The target is a methyltransferase from Eubacteriales, possibly a single domain of it.

Target sequence: MQKGDIAKLKLLLAGISARMTKNRDYFIRAVCTFTSGKKKFDAELSLDGQDWALRFQGSTSPTDVAAFCAFFASETEKFDESVLVYTERSAVVTLSATARGVQMKQAEREASDEEKANAANPLLDSGRQYLIRVDQAAALLREIGILTADGKLKNDMIRKYNQIDHYVELVAPMFEQDDSDEIVLLDCACGKSYLSFVMNYYLHEVLHRRCRVIGVDISRSMSSTRAVRWRSVSAIII

Starting minibinder: MSRTKYKVLAEDPKTGKLFVFELERSTVDEEQLISLAKKAKELVKFLAGKKKVKIVFTQKAKDVDELIELLEEFEEKFKKKR

Backbone model:
């Protein structure tokens, strides 16, 4: 592989790495095929909950997106041809390194019913931008019962998850326009204390604002002290 | 000096109706917070029990007294539509 091809490959892999990180919820699989003469060798990147794994030559080992992309770049130098097929819910990206050079293409697709069921977040469209993202808010979503202990979104929690994200979407503009040093939020969510946790998370972890959330008629057990400030919600019982 | 701004959110979990109120540049003591929470909770219960229409609005108020007036005006509009 020529010097110009190596540089192009690394640039395109940096783009794929950023895309995989951003679009984690849409990930289906990434399959590498390395060719040397008549022999073909396969590798597969998979995601189970939050754990990335690479299967190659009969072994499966822990990895991450950056290490996977470095692996592909390194192996490509050892083979005549290399192809990476990265599959998302609604798109497939193919990166090829052959004698003709380095090429990348993207095509649209629709996930099968099986792929939707097995995806890390089978209900998110690639086009929808959630403010409370499964990959970033896993601790919150497990706490309020949206995710299982191993990080999977339950089918019967879809409406609740969408309701939570819509709630944040409706109030987000008022916080973007706020110029105060501290926000005190009185949350009158009528016994749904998880919404107070959601707002506390959003203000602290997404907007990085100094805030206190006071929940009306929430359970005292939901107001716990932890290392993560979004779990700390004051309560008023009426 | 640090400036603290108070915001009140009220949501009916059964219907998904959302009420958002903001107190601009006001200091609110605990008694006023409790009074506001009681009124907001009563309004949410009233709407959930008597109307099926989703209503989402955002209102700003200078202080708690003005906010209570806005809640009362809003409640009156629902009574007249009956």
């Amino acid at each position: 592989m020529q010097k110009g091809d190596i540089a192009k490959l690394k640039l395109l892999l940096a783009g794929i790495s950023a895309r995989m990180t951003k679009n984690r919820d849409y990930f289906i699989r990434a399959v590498c095929t390395f060719t040397s003469g008549k022999k073909k060798f396969d590798a597969e990147l998979s995601l189970d909950g939050q754990d990335w794994a690479l299967r190659f030559q009969g072994s499966t080992s822990p990895t991450d997106v950056a290490a996977f992309c470095a692996f592909f770049a390194s192996e490509t130098e050892k083979f005549d041809e290399s192809v990476l097929v990265y599959t998302e819910r609604s798109a497939v990206v193919t990166l090829s390194a052959t004698a003709r050079g380095v090429q990348m293409k993207q095509a649209e697709r629709e996930a099968s019913d099986e792929e939707k069921a097995n995806a890390a977040n089978p209900l998110l469209d690639s086009g929808r931008q959630y403010l409370i993202r499964v990959d970033q808010a896993a601790a919150l979503l497990r706490e309020i019962g949206i995710l299982t202990a191993d990080g999977k979104l339950k089918n019967d929690m879809i409406r609740k998850y969408n309701q939570i994200d819509h709630y944040v979407e409706l109030v987000a503009p008022m916080f973007e326009q706020d110029d105060s040093d501290e926000i005190v939020l009185l949350d009158c969510a009528c016994g749904k204390s998880y919404l107070s946790f959601v707002m506390n998370y959003y203000l602290h972890e997404v907007l990085h604002r100094r805030c206190r959330v006071i929940g009306v008629d929430i359970s005292r057990s939901m107001s716990s002290t932890r290392a993560v400030r979004w779990r700390s919600v004051s309560a008023i019982i009426i | 000096m640090s400036r603290t701004k108070y915001k009140v959110l009220a949501e009916d979990p059964k219907t998904g109706k959302l009420f958002v109120f903001e107190l601009e540049r006001s200091t609110v003591d605990e008694e006023q917070l409790i009074s506001l929470a009681k009124k907001a909770k009563e309004l949410v219960k009233f709407l959930a029990g008597k109307k099926k229409v989703k209503i989402v609005f955002t209102q700003k108020a200078k202080d708690v007294d003005e906010l209570i007036e806005l809640l009362e005006e809003f409640e009156e509009k629902f009574k007249k539509k009956r």

All structures here, and all verdicts on whether a change strengthens, weakens or maintains binding, come from computation rather than measurement.

Round 1 changes the binder's Lys5 to Glu, Ala10 to Asp and Val44 to Gln, and computed binding goes down against the starting design, which is the first reference. Lys5, on the binder's first strand, forms a salt bridge with target Asp178, while Ala10 and Val44 only graze target Cys188 and Cys190. The variant has no reliable pose. Glu5 may repel Asp178, but its effect cannot be separated from the others.

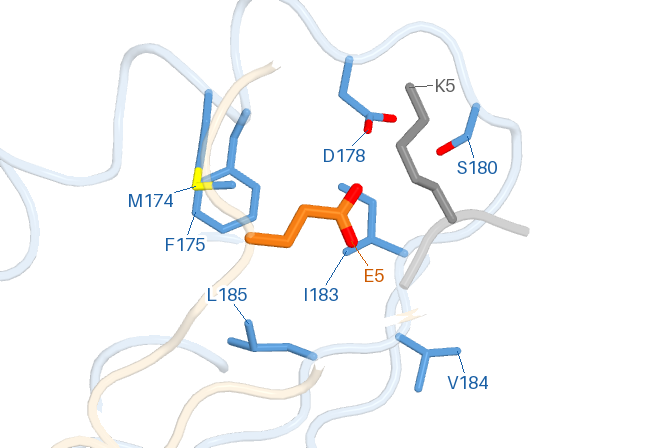
Lys5 to Glu, overlaid on the reference pose near Phe175 and Asp178, with the old side chain gray, the new one orange and target residues blue. These views use one predicted model apiece and draw its polar contacts as dashes; some don't hold up in repeat predictions, and the text doesn't count them.

Round 2 changes Lys41 to Met in the binder's first helix. Predicted binding is unchanged, or nearly so, and the reference stays. Met cannot make the lysine's salt bridge to target Asp217, which suggests the bridge matters little, though the variant's placement is uncertain.

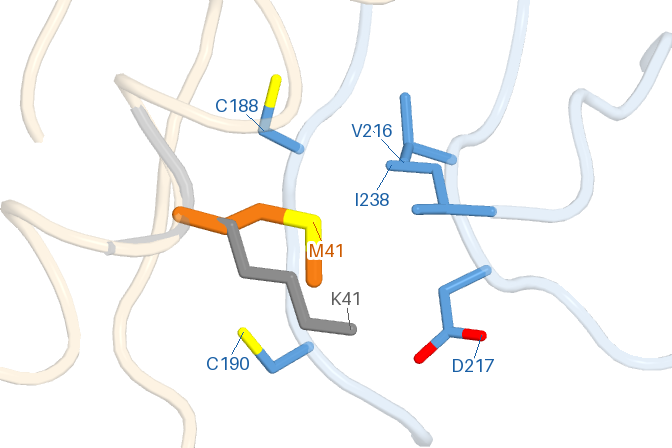
Lys41 to Met, with target Val216, Asp217 and Ile238.

In round 3, Lys7 to Asn, Leu18 to Arg and Glu22 to Ile together give a poorer predicted binder. In the reference, Lys7 lies against target Phe175 and Ile183 and pairs with Asp178, Leu18 rests on target Tyr167 and Leu170, and Glu22 sits near the like charge of Asp178. No trustworthy pose emerges. Polar groups on a hydrophobic surface may cost more than removing that repulsion gains.

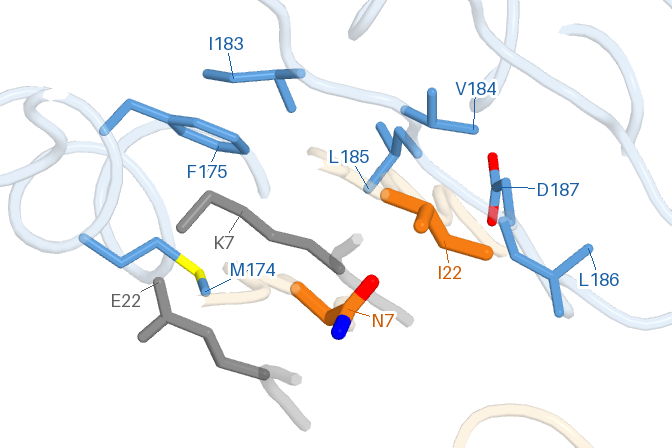
Lys7 to Asn and Glu22 to Ile, overlaid on the reference pose near target Met174, Phe175 and Ile183.

Round 4 takes Leu33 to Trp, which scores below the reference. This helix leucine only brushes target Leu186 and Ile214. The large indole may not fit, but the model cannot place the variant firmly enough to tell.

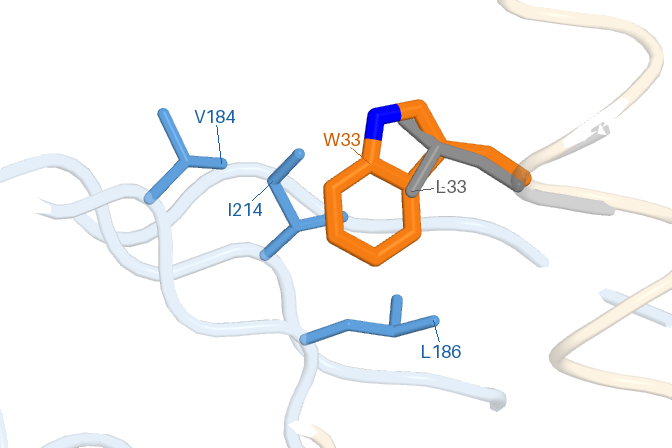
Leu33 to Trp, overlaid on the reference pose beside target Val184, Leu186 and Ile214.

Round 5 combines Lys7 to Arg, Leu9 to Glu and Val56 to Ala, and predicted binding is reduced. Leu9 lies against target Leu185 and hydrogen-bonds through its backbone to Leu186 and Cys188, whereas Val56, on the binder's third strand, makes no lasting target contact. Arg7 keeps its positive charge, so burying Glu9 is a plausible cause, although the pose is again unresolved.

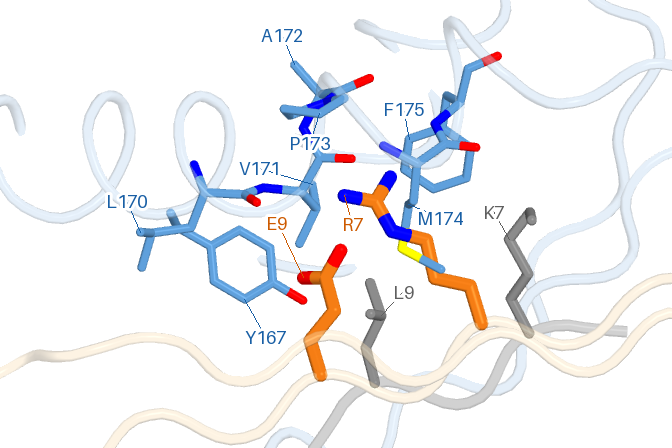
Lys7 to Arg and Leu9 to Glu, overlaid on the reference pose near target Tyr167, Val171 and Met174.

Round 6 changes Lys7 to Val. Computed binding goes up, and this design becomes the reference. Valine gives up the salt bridge to target Asp178 but keeps the backbone hydrogen bonds to Val184 and Leu186, and nestles against Met174, Phe175 and Leu185. A branched, strand-favoring hydrophobic residue seems to suit this patch better than a charge. Elsewhere, binder Leu18 moves from target Leu170 to Leu195, and binder Glu22 is no longer close to Asp178.

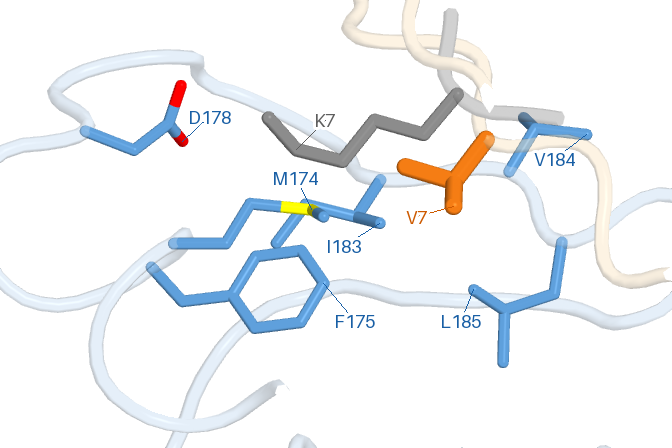
Lys7 to Val, among target Met174, Phe175, Asp178 and Leu185.

With Val44 to Asn in round 7, predicted binding falls. Val44 has no stable target contact in the reference and the variant has no dependable pose, so the contacts offer no explanation. Asparagine may simply suit the binder's helix poorly.

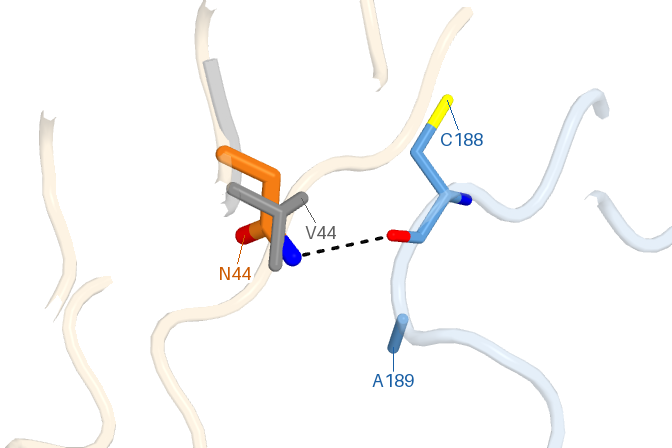
Val44 to Asn, near target Cys188 and Ala189.

Round 8 changes Ala10 to Ile, and predicted binding is greatly improved, making this the new reference. Where alanine only skims target Cys188, isoleucine presses against it. Binder Leu36 now reaches Cys188 too, and binder Tyr6 meets target Leu186. The larger side chain probably fills a gap between the binder's strand, its helix and the target loop. The gain comes despite the loss of the bridge from binder Lys41 to Asp217, consistent with round 2.

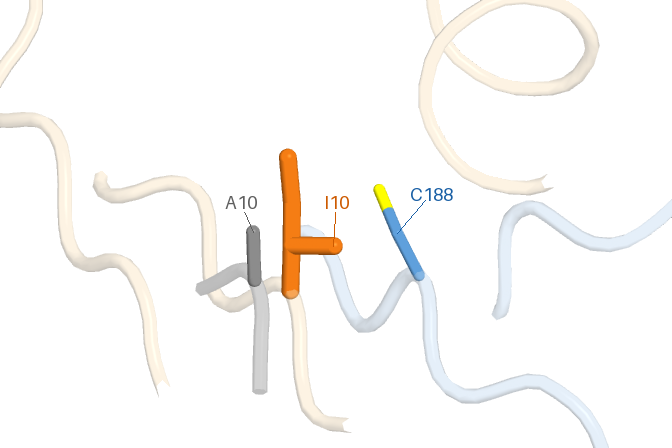
Ala10 to Ile, beside target Cys188.

Round 9 brings Gly16 to Glu, Lys38 to Arg and Thr58 to Ile. The set is predicted to stabilize the complex and is carried into the reference. On the binder's second strand, Gly16's backbone hydrogen bond to target Tyr167 gives way to Glu16's salt bridge with Arg159 and hydrogen bond with Gln163. Arg38 leans on target Ile218, where lysine had no regular partner, and position 58 trades target Met174 for Leu170. Each is chemically reasonable, but none can be credited alone.

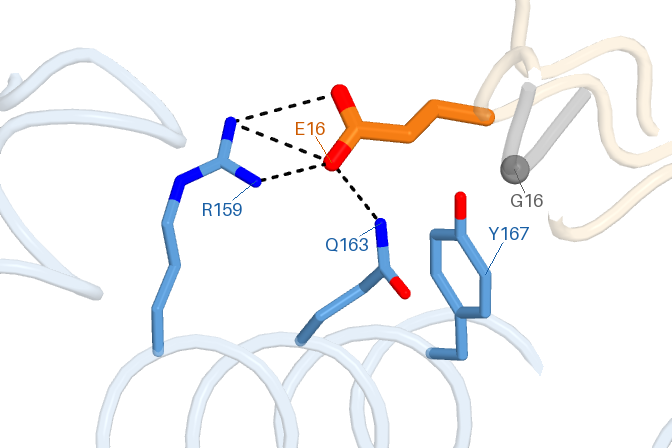
Gly16 to Glu, with target Arg159, Gln163 and Tyr167.

Round 10 changes Lys5 to Val, Pro13 to Ser and Ala37 to Ile, and the variant scores far below the reference. The binder adopts a different pose. Val5 touches target Val184 and Leu186, without the former salt bridge to Asp178 or the backbone bonds to Glu182 and Val184. Ser13 loses the proline's loop contacts with target Lys192 and Ser193, and Ile37 meets Leu186 instead of Val216, Asp217 and Ile218. Disturbed strand pairing and crowding under the helix could both contribute.

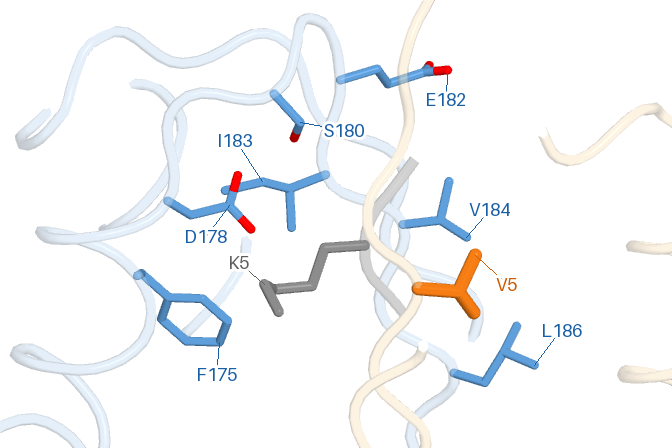
Lys5 to Val, with target Asp178, Glu182, Val184 and Leu186.

Ala40 to Gly, in round 11, is predicted to destabilize the complex strongly. The methyl group resting on target Cys188 disappears and the pose shifts. Binder Leu36 also leaves Cys188, Ala37 leaves target Ile218, and Glu16 loses its bond to target Gln163. Glycine's flexibility may loosen the helix, which would explain such widespread effects.

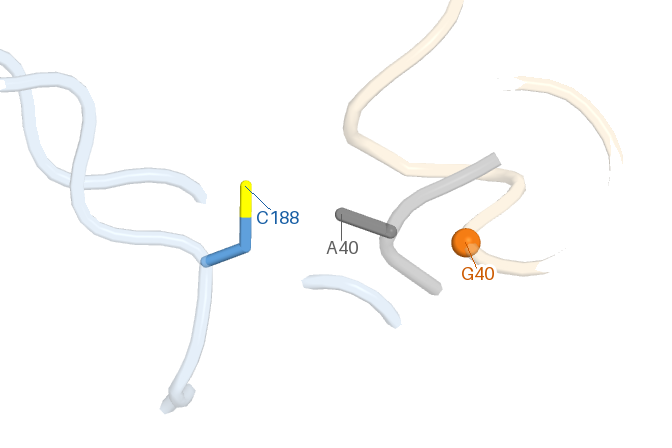
Ala40 to Gly, next to target Cys188.

Round 12 tries Tyr6 to Leu, Glu11 to Phe and Val20 to Phe. Computed binding holds about level, and the reference is kept. Leu6 covers target Val184 and Leu186 as tyrosine does. Phe11 stays on target Tyr167 and exchanges a hydrogen bond to Ser193 for contact with Tyr194 and Leu195, while Phe20 adds target Phe175 to Val171 and Met174. However, binder Val7 loses Met174 and Leu18 loses Leu195, so the rings may mostly redistribute packing.

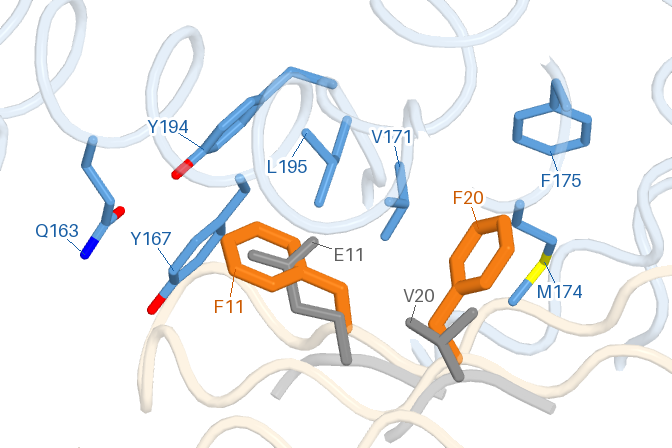
Glu11 to Phe and Val20 to Phe, with target Tyr167, Met174, Phe175 and Tyr194.

In round 13, Glu16 to Asp, Leu33 to Ile and Arg38 to Trp leave predicted binding essentially unchanged and are not retained. Asp16 still engages target Arg159 and Gln163, Trp38 still lies on Ile218, and position 33 moves from Leu186 to Val216. Binder Val44 gains target Cys190, while Leu36 and Ala40 lose Cys188. That loss alone therefore seems insufficient to explain round 11.

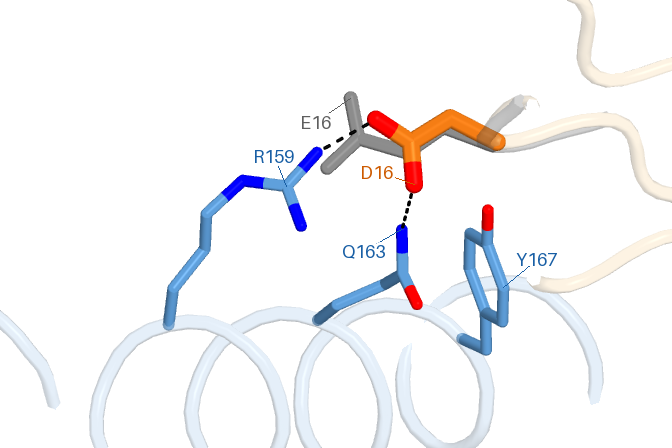
Glu16 to Asp, with target Arg159, Gln163 and Tyr167.

Round 14 changes Arg3 to Lys, which scores about even with the reference and does not replace it. Lysine preserves the salt bridge to target Asp179 and the backbone bonds to Asp181 and Glu182, so either positive side chain appears to serve at this end of the strand.

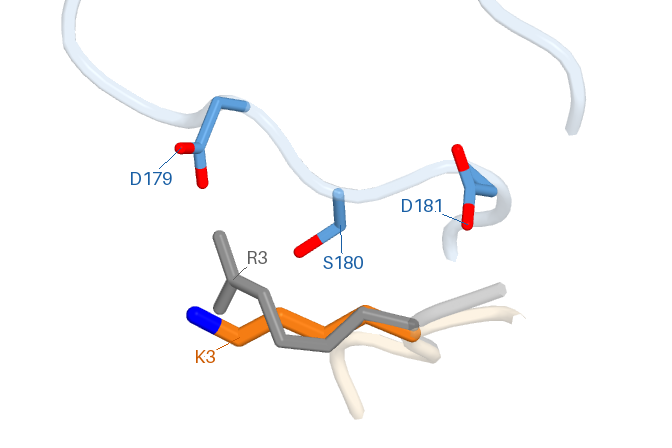
Arg3 to Lys, beside target Asp179, Ser180 and Asp181.

Round 15 changes Val8 to Tyr, Pro13 to Glu and Ile34 to Trp, giving a much poorer predicted binder. Tyr8 extends from target Leu186 to Cys188, and binder Ile10 and Leu36 both lose Cys188, perhaps displaced by the ring. Glu13 contacts target Lys160 and Tyr194 instead of Lys192 and Ser193, and Glu16's bond to Gln163 disappears. Trp34 gives up target Ile238 and only grazes Thr225. The individual effects remain unseparated.

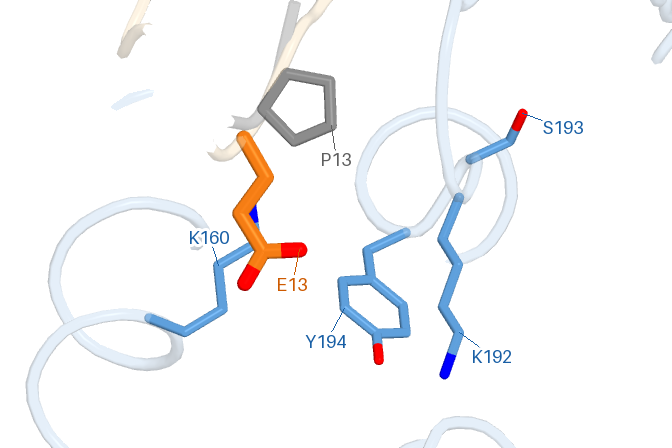
Pro13 to Glu, with target Lys160, Lys192, Ser193 and Tyr194.

The best design overall comes from round 9, carrying Val7, Ile10, Glu16, Arg38 and Ile58. It is a far better predicted binder than the start, and its interface is modelled with confidence.

Final sequence: MSRTKYVVLIEDPKTEKLFVFELERSTVDEEQLISLARKAKELVKFLAGKKKVKIVFIQKAKDVDELIELLEEFEEKFKKKR

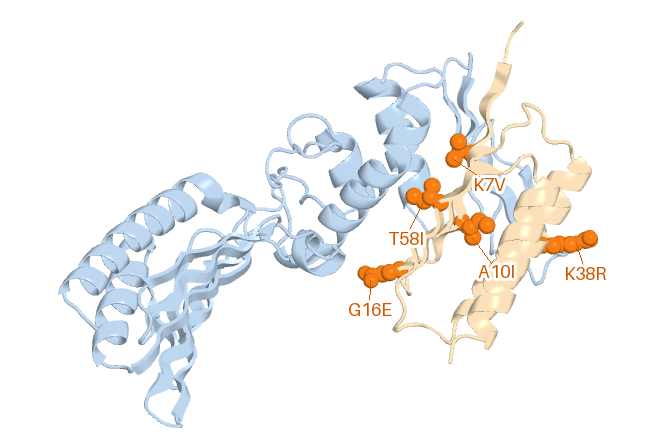
The final complex, with the target pale blue, the binder pale orange and side chains that differ from the start as orange spheres.

The predictions favor a binder whose first strand pairs, through the backbone of positions 3, 5, 7 and 9, with the target from Asp181 to Cys188. The clearest gains come from branched hydrophobic side chains: valine at binder position 7, against target Met174, Phe175 and Leu185, and isoleucine at 10, against Cys188. Binder Leu9, Leu18, Val20 and Ile58 add nonpolar packing along the target's helices, and alanines at 37 and 40 let the binder's helix sit close.

Charge appears best placed at the edges, with positive residues at binder positions 3 and 5 facing target Asp179 and Asp178, and Glu or Asp at 16 facing Arg159. The predictions argue against Gly40, Trp33 and Asn44 in the binder, each unfavorable alone. On weaker evidence from combined changes, they also discourage charges at 9, 10 and 18, extra bulk at 8, 34 and 37, and replacing Lys5 or Pro13.